# Nanobody design against a Pichia GSKIP domain-containing protein

Target, a GSKIP domain-containing protein from Pichia: MSEVFCLKEYQFIVDNYTKLKYLEPLITKIELVKSDHSSSHLKVTWIEQVSERVFVDHEGWYVNPSEKYPTFEALAMKRSGGYHVKWGEALTERLNELDQLESD

Starting nanobody, numbered sequentially along its chain: QVQLVESGGGLVQAGGSLRLSCAASGRISSNSVMGWFRQAPGKEREFVAVVFVADGFTDYAHSVKGRFTISRDNAKNTVYLQMNSLKPEDTAVYYCAVIEFSRSSDIKPYWGQGTQVTVSS

Modelled complex:
């Protein structure tokens, strides 16, 4: 039950950061790591060139299980200063892209 | 469905101050940010400031850092933008937004109608 749900959440994040142009500059690399013997996770390389294991469960996203965040974005802002700095510009670019697709 | 009403715009001399307000109605998910974007004539809309609903964390565009302050009255679902040391470059229509995130980076924006801010030199 929870393993299949977590894998879908991880894959959605991987897809976003590898397929959406506005998100690409925020994270150097992101990979889904599947494990037969332990919890699957994301391996995230921040723009600071530091890699961390990122997990999700019913309480949220975390690197340290004592400090969980409701969204991947909230976690990323705490873990990467570079992600934090660039996030607003990336959000704006996506919002402008959506506005053009919808047309006034 | 979220509806947003901005107020507080106007004409002000450079160096002056304005305070914008945005009242939100409807349900605002804890997975949301509330904030302000602006659009000058002939330019794309740009990020100004946001506050995270879940924890009150704030973020600002570099161009307004130190001059603008975003705040939120949680009880009233109202967000404010205190704009100090205004410059002619701040002239724009200012839009309030609620941006809802999913458990991933999907976004759903709700926009107000905008309020004009004009800064004369």
């Amino acid at each position: 039950m929870s393993e299949v749900f977590c894998l879908k959440e991880y894959q959605f994040i991987v897809d976003n950061y590898t397929k959406l142009k506005y998100l690409e500059p925020l994270i150097t690399k992101i990979e889904l790591v599947k494990s037969d013997h332990s919890s699957s996770h994301l391996k995230v390389t921040w723009i600071e060139q530091v890699s961390e294991r990122v997990f999700v469960d019913h309480e949220g996203w975390y690197v340290n299980p004592s400090e969980k965040y409701p969204t991947f974005e909230a976690l990323a802002m705490k873990r990467s200063g570079g992600y934090h700095v660039k996030w607003g510009e990336a959000l704006t670019e996506r919002l402008n892209e959506l506005d053009q697709l919808e047309s006034d | 469905q979220v509806q947003l009403v901005e107020s507080g715009g106007g004409l002000v001399q450079a160096g002056g101050s304005l305070r914008l307000s945005c009242a939100a109605s409807g349900r605002i998910s804890s997975n949301s940010v509330m904030g302000w974007f602006r659009q000058a004539p002939g330019k794309e809309r740009e990020f100004v400031a946001v506050v995270f609903v879940a924890d009150g964390f704030t973020d600002y565009a570099h161009s307004v850092k130190g001059r603008f302050t975003i705040s939120r009255d949680n009880a009233k679902n109202t967000v404010y933008l205190q704009m100090n040391s205004l410059k002619p470059e701040d002239t724009a229509v200012y839009y309030c937004a609620v941006i809802e995130f999913s458990r991933s980076s999907d976004i759903k924006p709700y926009w107000g109608q905008g309020t004009q801010v004009t800064v004369s030199s």

All structures and outcomes here were computed rather than measured, so the effects are likely but unconfirmed.

## CDR3 and the edge of CDR2

The first step was S105T in CDR3, where the serine only grazed the target's N16 and Y22. Predicted affinity was essentially unchanged, and the starting design remained the current lead. The threonine just brushed the target's L20, so its extra methyl group apparently found little to do.

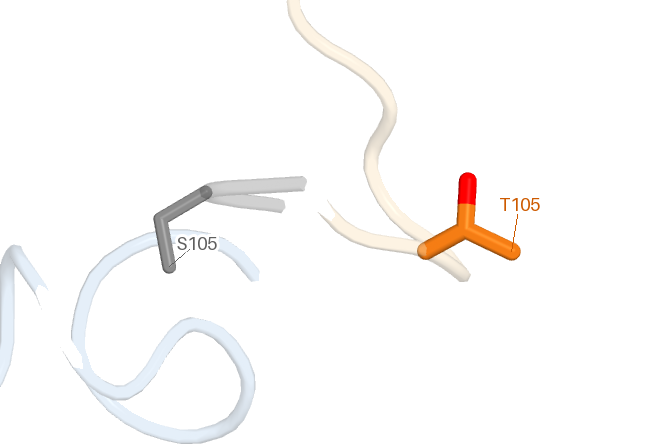
S105T, with no target residue near enough to draw; close-ups show old side chains in gray, new ones in orange and target residues in blue. In every panel, a dashed line is a polar contact in that particular model; some don't hold up in repeat predictions, and the text doesn't count them.

F101A removed a CDR3 ring that lightly touched the target's W87 and L91. The variant was predicted to bind worse and was dropped. It could not be placed reliably on the target, which suggested that the ring filled space or supported the loop more than its light contacts implied.

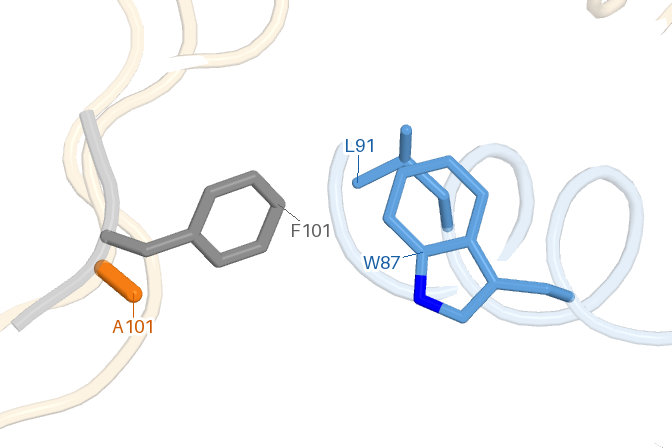
F101A with the target's W87 and L91.

R103H replaced a CDR3 arginine that formed a salt bridge with the target's E9. Computed binding stayed about level, and arginine was retained. The histidine rested against the target's F12 instead, perhaps making up for the lost charge pair.

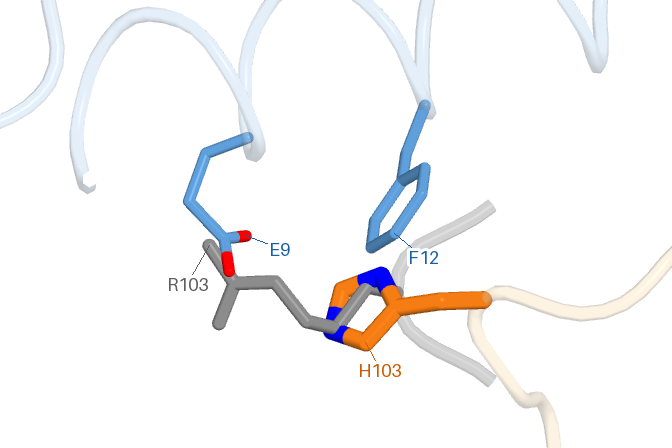
R103H with the target's E9 and F12.

In CDR2, F57G took away a ring that lay against the target's M77. The modelled interaction hardly changed, and the current lead stood. Glycine made no lasting contact, so the ring seemed dispensable in this design.

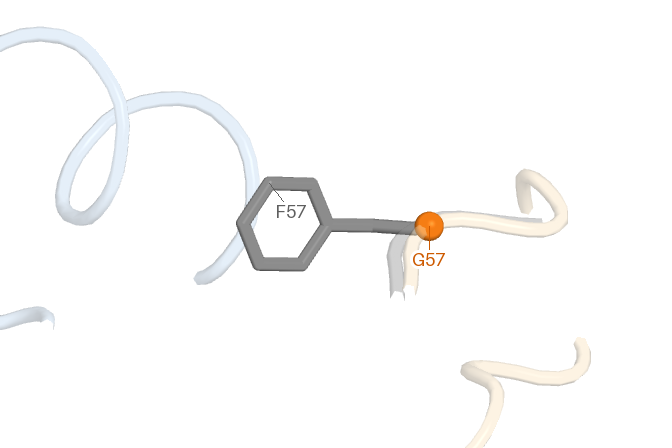
F57G, with no target residue near enough to draw.

S105G stripped the side chain from the CDR3 serine that skimmed the target's N16 and Y22. Predicted affinity increased, and this variant became the current lead. The glycine backbone formed a hydrogen bond to the target's Y22. With no side chain and more backbone freedom, the loop could probably settle into a better fit.

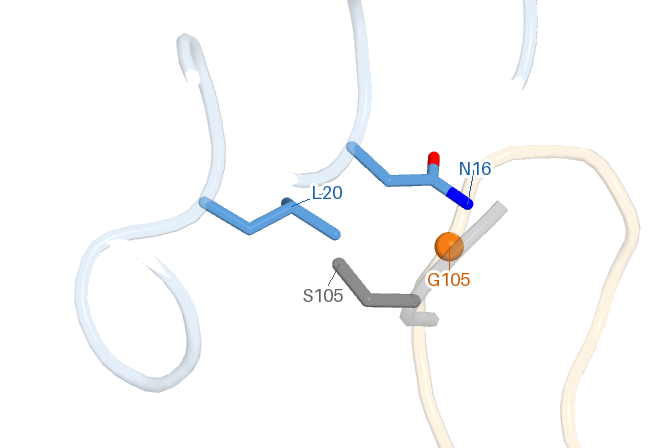
S105G with the target's N16 and L20.

F101R put a positive charge in place of the CDR3 ring, which now sat against the target's L91. The swap was predicted to destabilize the complex and was discarded, even though the arginine made a salt bridge with the target's E73. Taken with the alanine result, this suggested that the position needed nonpolar bulk, for which a charge pair was a poor substitute.

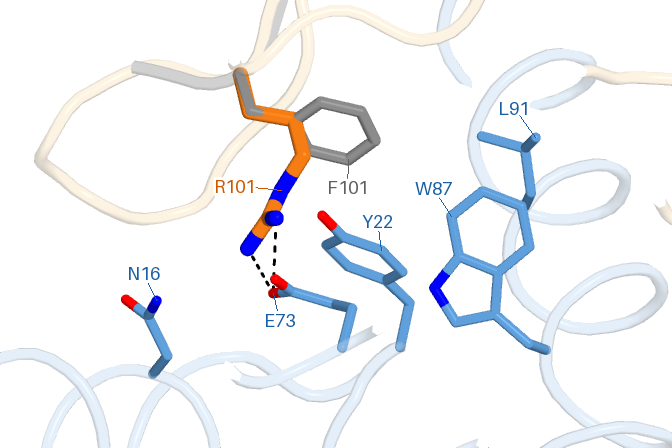
F101R with the target's N16, Y22, E73, W87 and L91.

## Contacts around the target's M77, W87 and L91

The next step combined F52S in CDR2 with G105S in CDR3. The phenylalanine had touched the target's E73, M77 and W87, and the glycine had held the hydrogen bond to its Y22. Computed binding went down, and neither swap was kept. The binder's S52 had no steady partner, while its S105 bonded to the target's N16 instead. Losing either the nonpolar cover or the glycine could have been responsible.

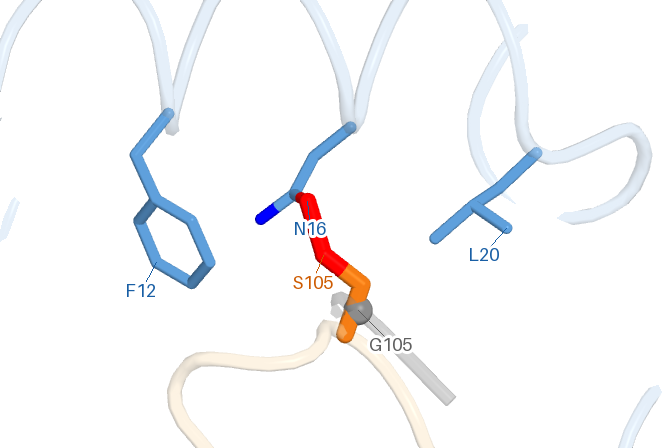
G105S with the target's F12, N16 and L20.

F52L exchanged that same ring, lying against the target's E73, M77 and W87, for leucine. The variant was predicted to bind about equally well, leaving the current lead in place. Leucine met the target's A74 and W87, and the binder's F57 reached the target's H84. A sizeable hydrophobic side chain seemed sufficient here, aromatic or not.

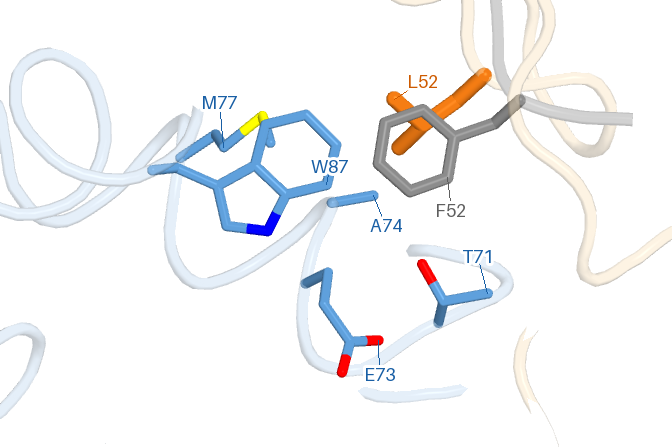
F52L with the target's T71, E73, A74, M77 and W87.

I99M and I107L reshaped CDR3 together. The binder's I99 had leaned on the target's L91 and L95, and its I107 on the target's R94, L95 and L98. The modelled interaction got weaker, so both isoleucines stayed. No dependable binding arrangement emerged. Since both replacements were hydrophobic, shape may have mattered along this helix, though neither swap could be blamed individually.

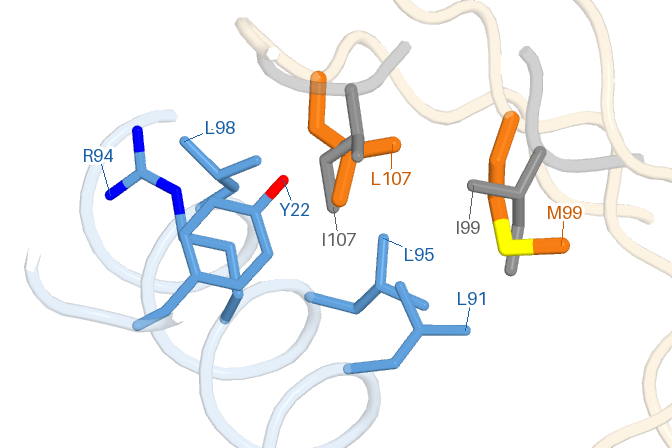
I99M and I107L with the target's Y22, L91, R94, L95 and L98.

V33W in CDR1 came with D55T in CDR2. The valine had only just reached the target's W87, and the aspartate had rested on its P70. Predicted affinity increased greatly, and both swaps entered the current lead.

The tryptophan spanned the target's M77, W87 and L91, while the threonine lay against its A74. The binder's N31 gained hydrogen bonds to the target's T71 and E73, although framework residues R45 and F47 lost backbone hydrogen bonds to the target's N96 and T92. The large ring plausibly filled a hydrophobic gap, and threonine removed a negative charge from the region of the target's E73, but their contributions were not separated.

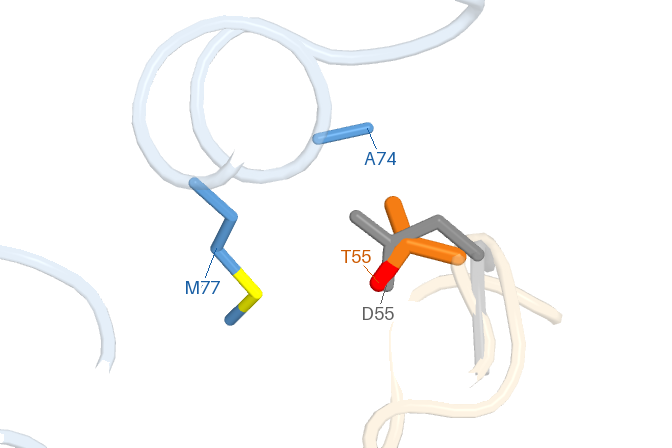
D55T with the target's A74 and M77.

W33V and G105S then restored two starting residues. The tryptophan had covered the target's M77, W87 and L91, and the glycine had bonded to its Y22. Computed binding went down sharply, and the pair was rejected. Valine reached only the target's W87, and serine had no stable contact. The framework hydrogen bonds returned, but those of the binder's N31 disappeared. T55 was still in the binder, so it apparently could not sustain the gain alone.

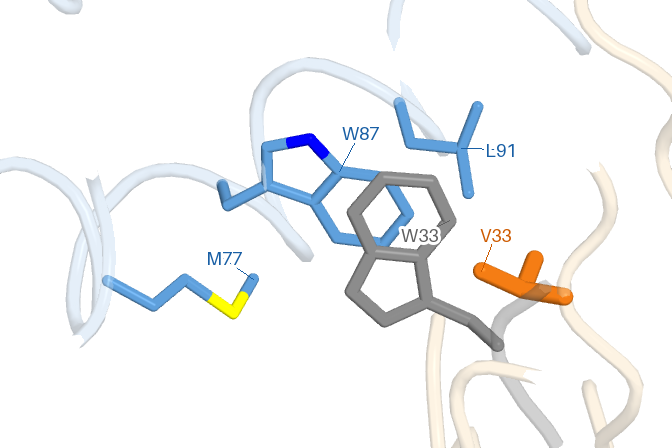
W33V with the target's M77, W87 and L91.

## The CDR3 loop

P109K replaced a proline that sat against the target's L95. This was predicted to destabilize the complex severely, and proline was kept. Lysine still touched that leucine and added a salt bridge with the target's D99. However, the binder's I107 lost the target's L95, and its D59 lost the target's V85 and G88. Proline's rigid ring may have held the loop in a shape that the wider interface relied on.

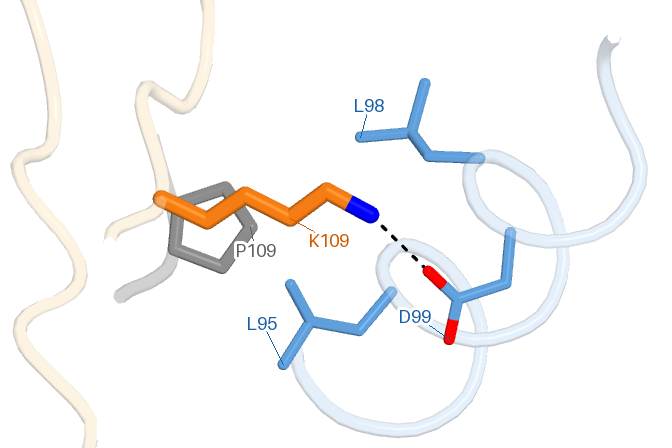
P109K with the target's L95, L98 and D99.

S104G trimmed a serine in faint contact with the target's N16 and L20. Predicted affinity barely moved, and the swap was not carried forward. Glycine made the same faint contacts, so the benefit of glycine at binder position 105 did not seem to extend to its neighbour.

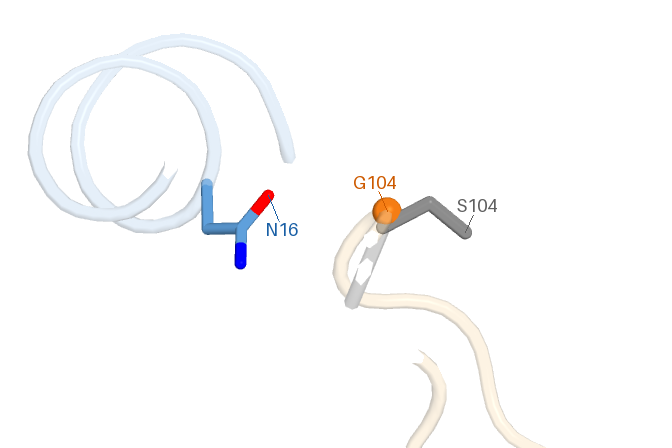
S104G with the target's N16.

## Loops facing the target's T71 and Y22

A54I enlarged a CDR2 alanine that grazed the target's A74. The modelled interaction got stronger, and the variant took over as the current lead. Isoleucine fitted against the target's P70, T71 and A74, probably burying surface that alanine had been too short to cover.

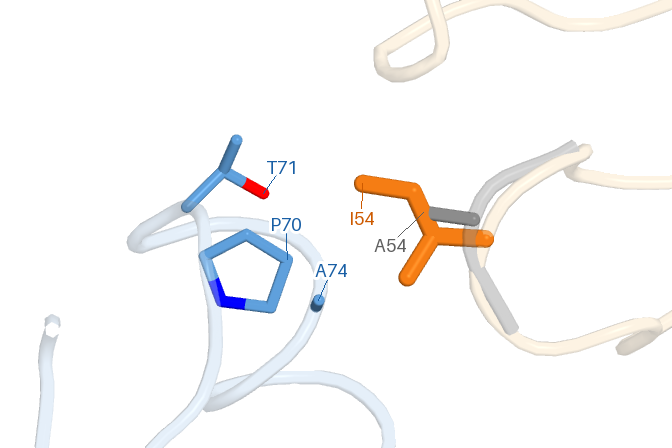
A54I with the target's P70, T71 and A74.

N31F in CDR1 was paired with F57G in CDR2. The asparagine had hydrogen-bonded to the target's T71 and E73, and the phenylalanine by now touched its M77, K78 and H84. The variant was predicted to bind far worse and was set aside. Its position on the target was uncertain. A phenylalanine side chain cannot reproduce asparagine's hydrogen bonds, but the binder's F57 had also gained contacts since its earlier removal, so either loss could have mattered.

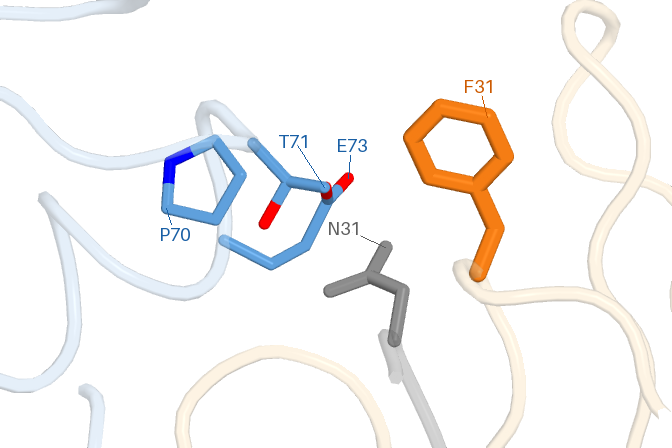
N31F with the target's P70, T71 and E73.

G105D placed an acidic side chain on the CDR3 glycine whose backbone bonded to the target's Y22. Predicted affinity decreased steeply, and glycine stayed. The aspartate touched and hydrogen-bonded to the target's N16, but the bond to its Y22 was gone, as was the backbone bond from the binder's R103 to the target's N16. A side chain here probably hindered the loop's fit, and negative charge may have added a penalty on this acidic target.

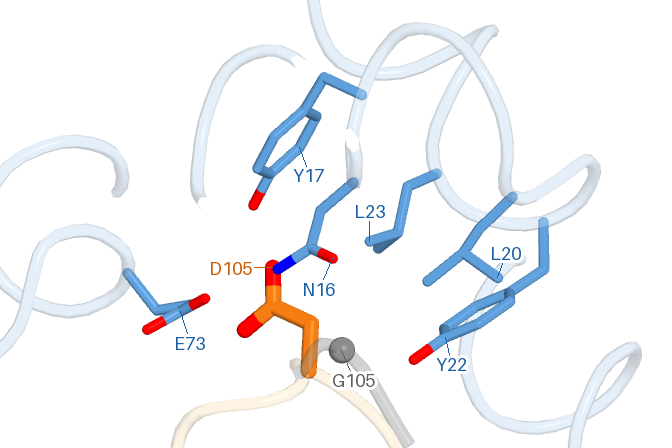
G105D with the target's N16, Y17, L20, Y22, L23 and E73.

## What the target wants from a binder

The best design carried V33W, A54I, D55T and S105G. It was predicted to bind far better than the start, with a confidently modelled interface.

Its sequence: QVQLVESGGGLVQAGGSLRLSCAASGRISSNSWMGWFRQAPGKEREFVAVVFVITGFTDYAHSVKGRFTISRDNAKNTVYLQMNSLKPEDTAVYYCAVIEFSRSGDIKPYWGQGTQVTVSS

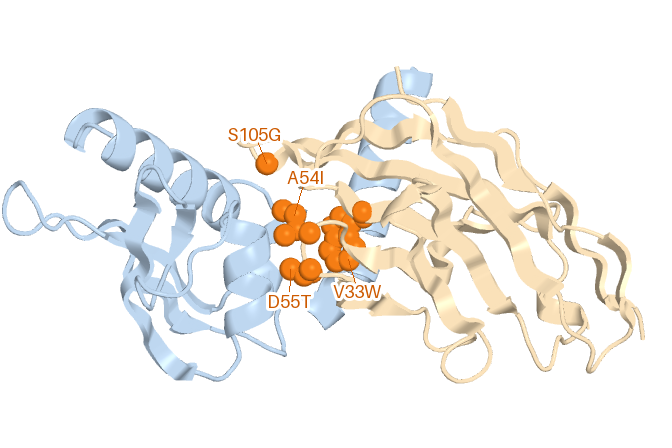
The whole final complex, with the target in pale blue, the binder in pale orange and side chains that differ from the start as orange spheres.

The predictions favored broad nonpolar cover over the target's M77, W87 and L91, supplied by the binder's W33 and F101, with phenylalanine or leucine at position 52. Beside this patch, they favored the binder's I54 against the target's P70, T71 and A74. The binder's T55 and hydrogen-bonding N31 belonged to this arrangement, though neither was assessed alone.

Along the target's helix from L91 to L98, the predictions favored keeping the binder's I99, I107 and P109, with framework residues F37 and W111 also meeting the target's L95. Near the target's Y22, they favored glycine at binder position 105. Binder positions 103 and 104 tolerated the swaps tried, while position 57 tolerated glycine in the starting design but could not be assumed to do so later.

The swaps to avoid, on these predictions, were shrinking the binder's F101, adding a side chain (especially an acidic one) at its position 105, and putting charged residues at its positions 101 or 109, where new salt bridges came with weaker computed binding.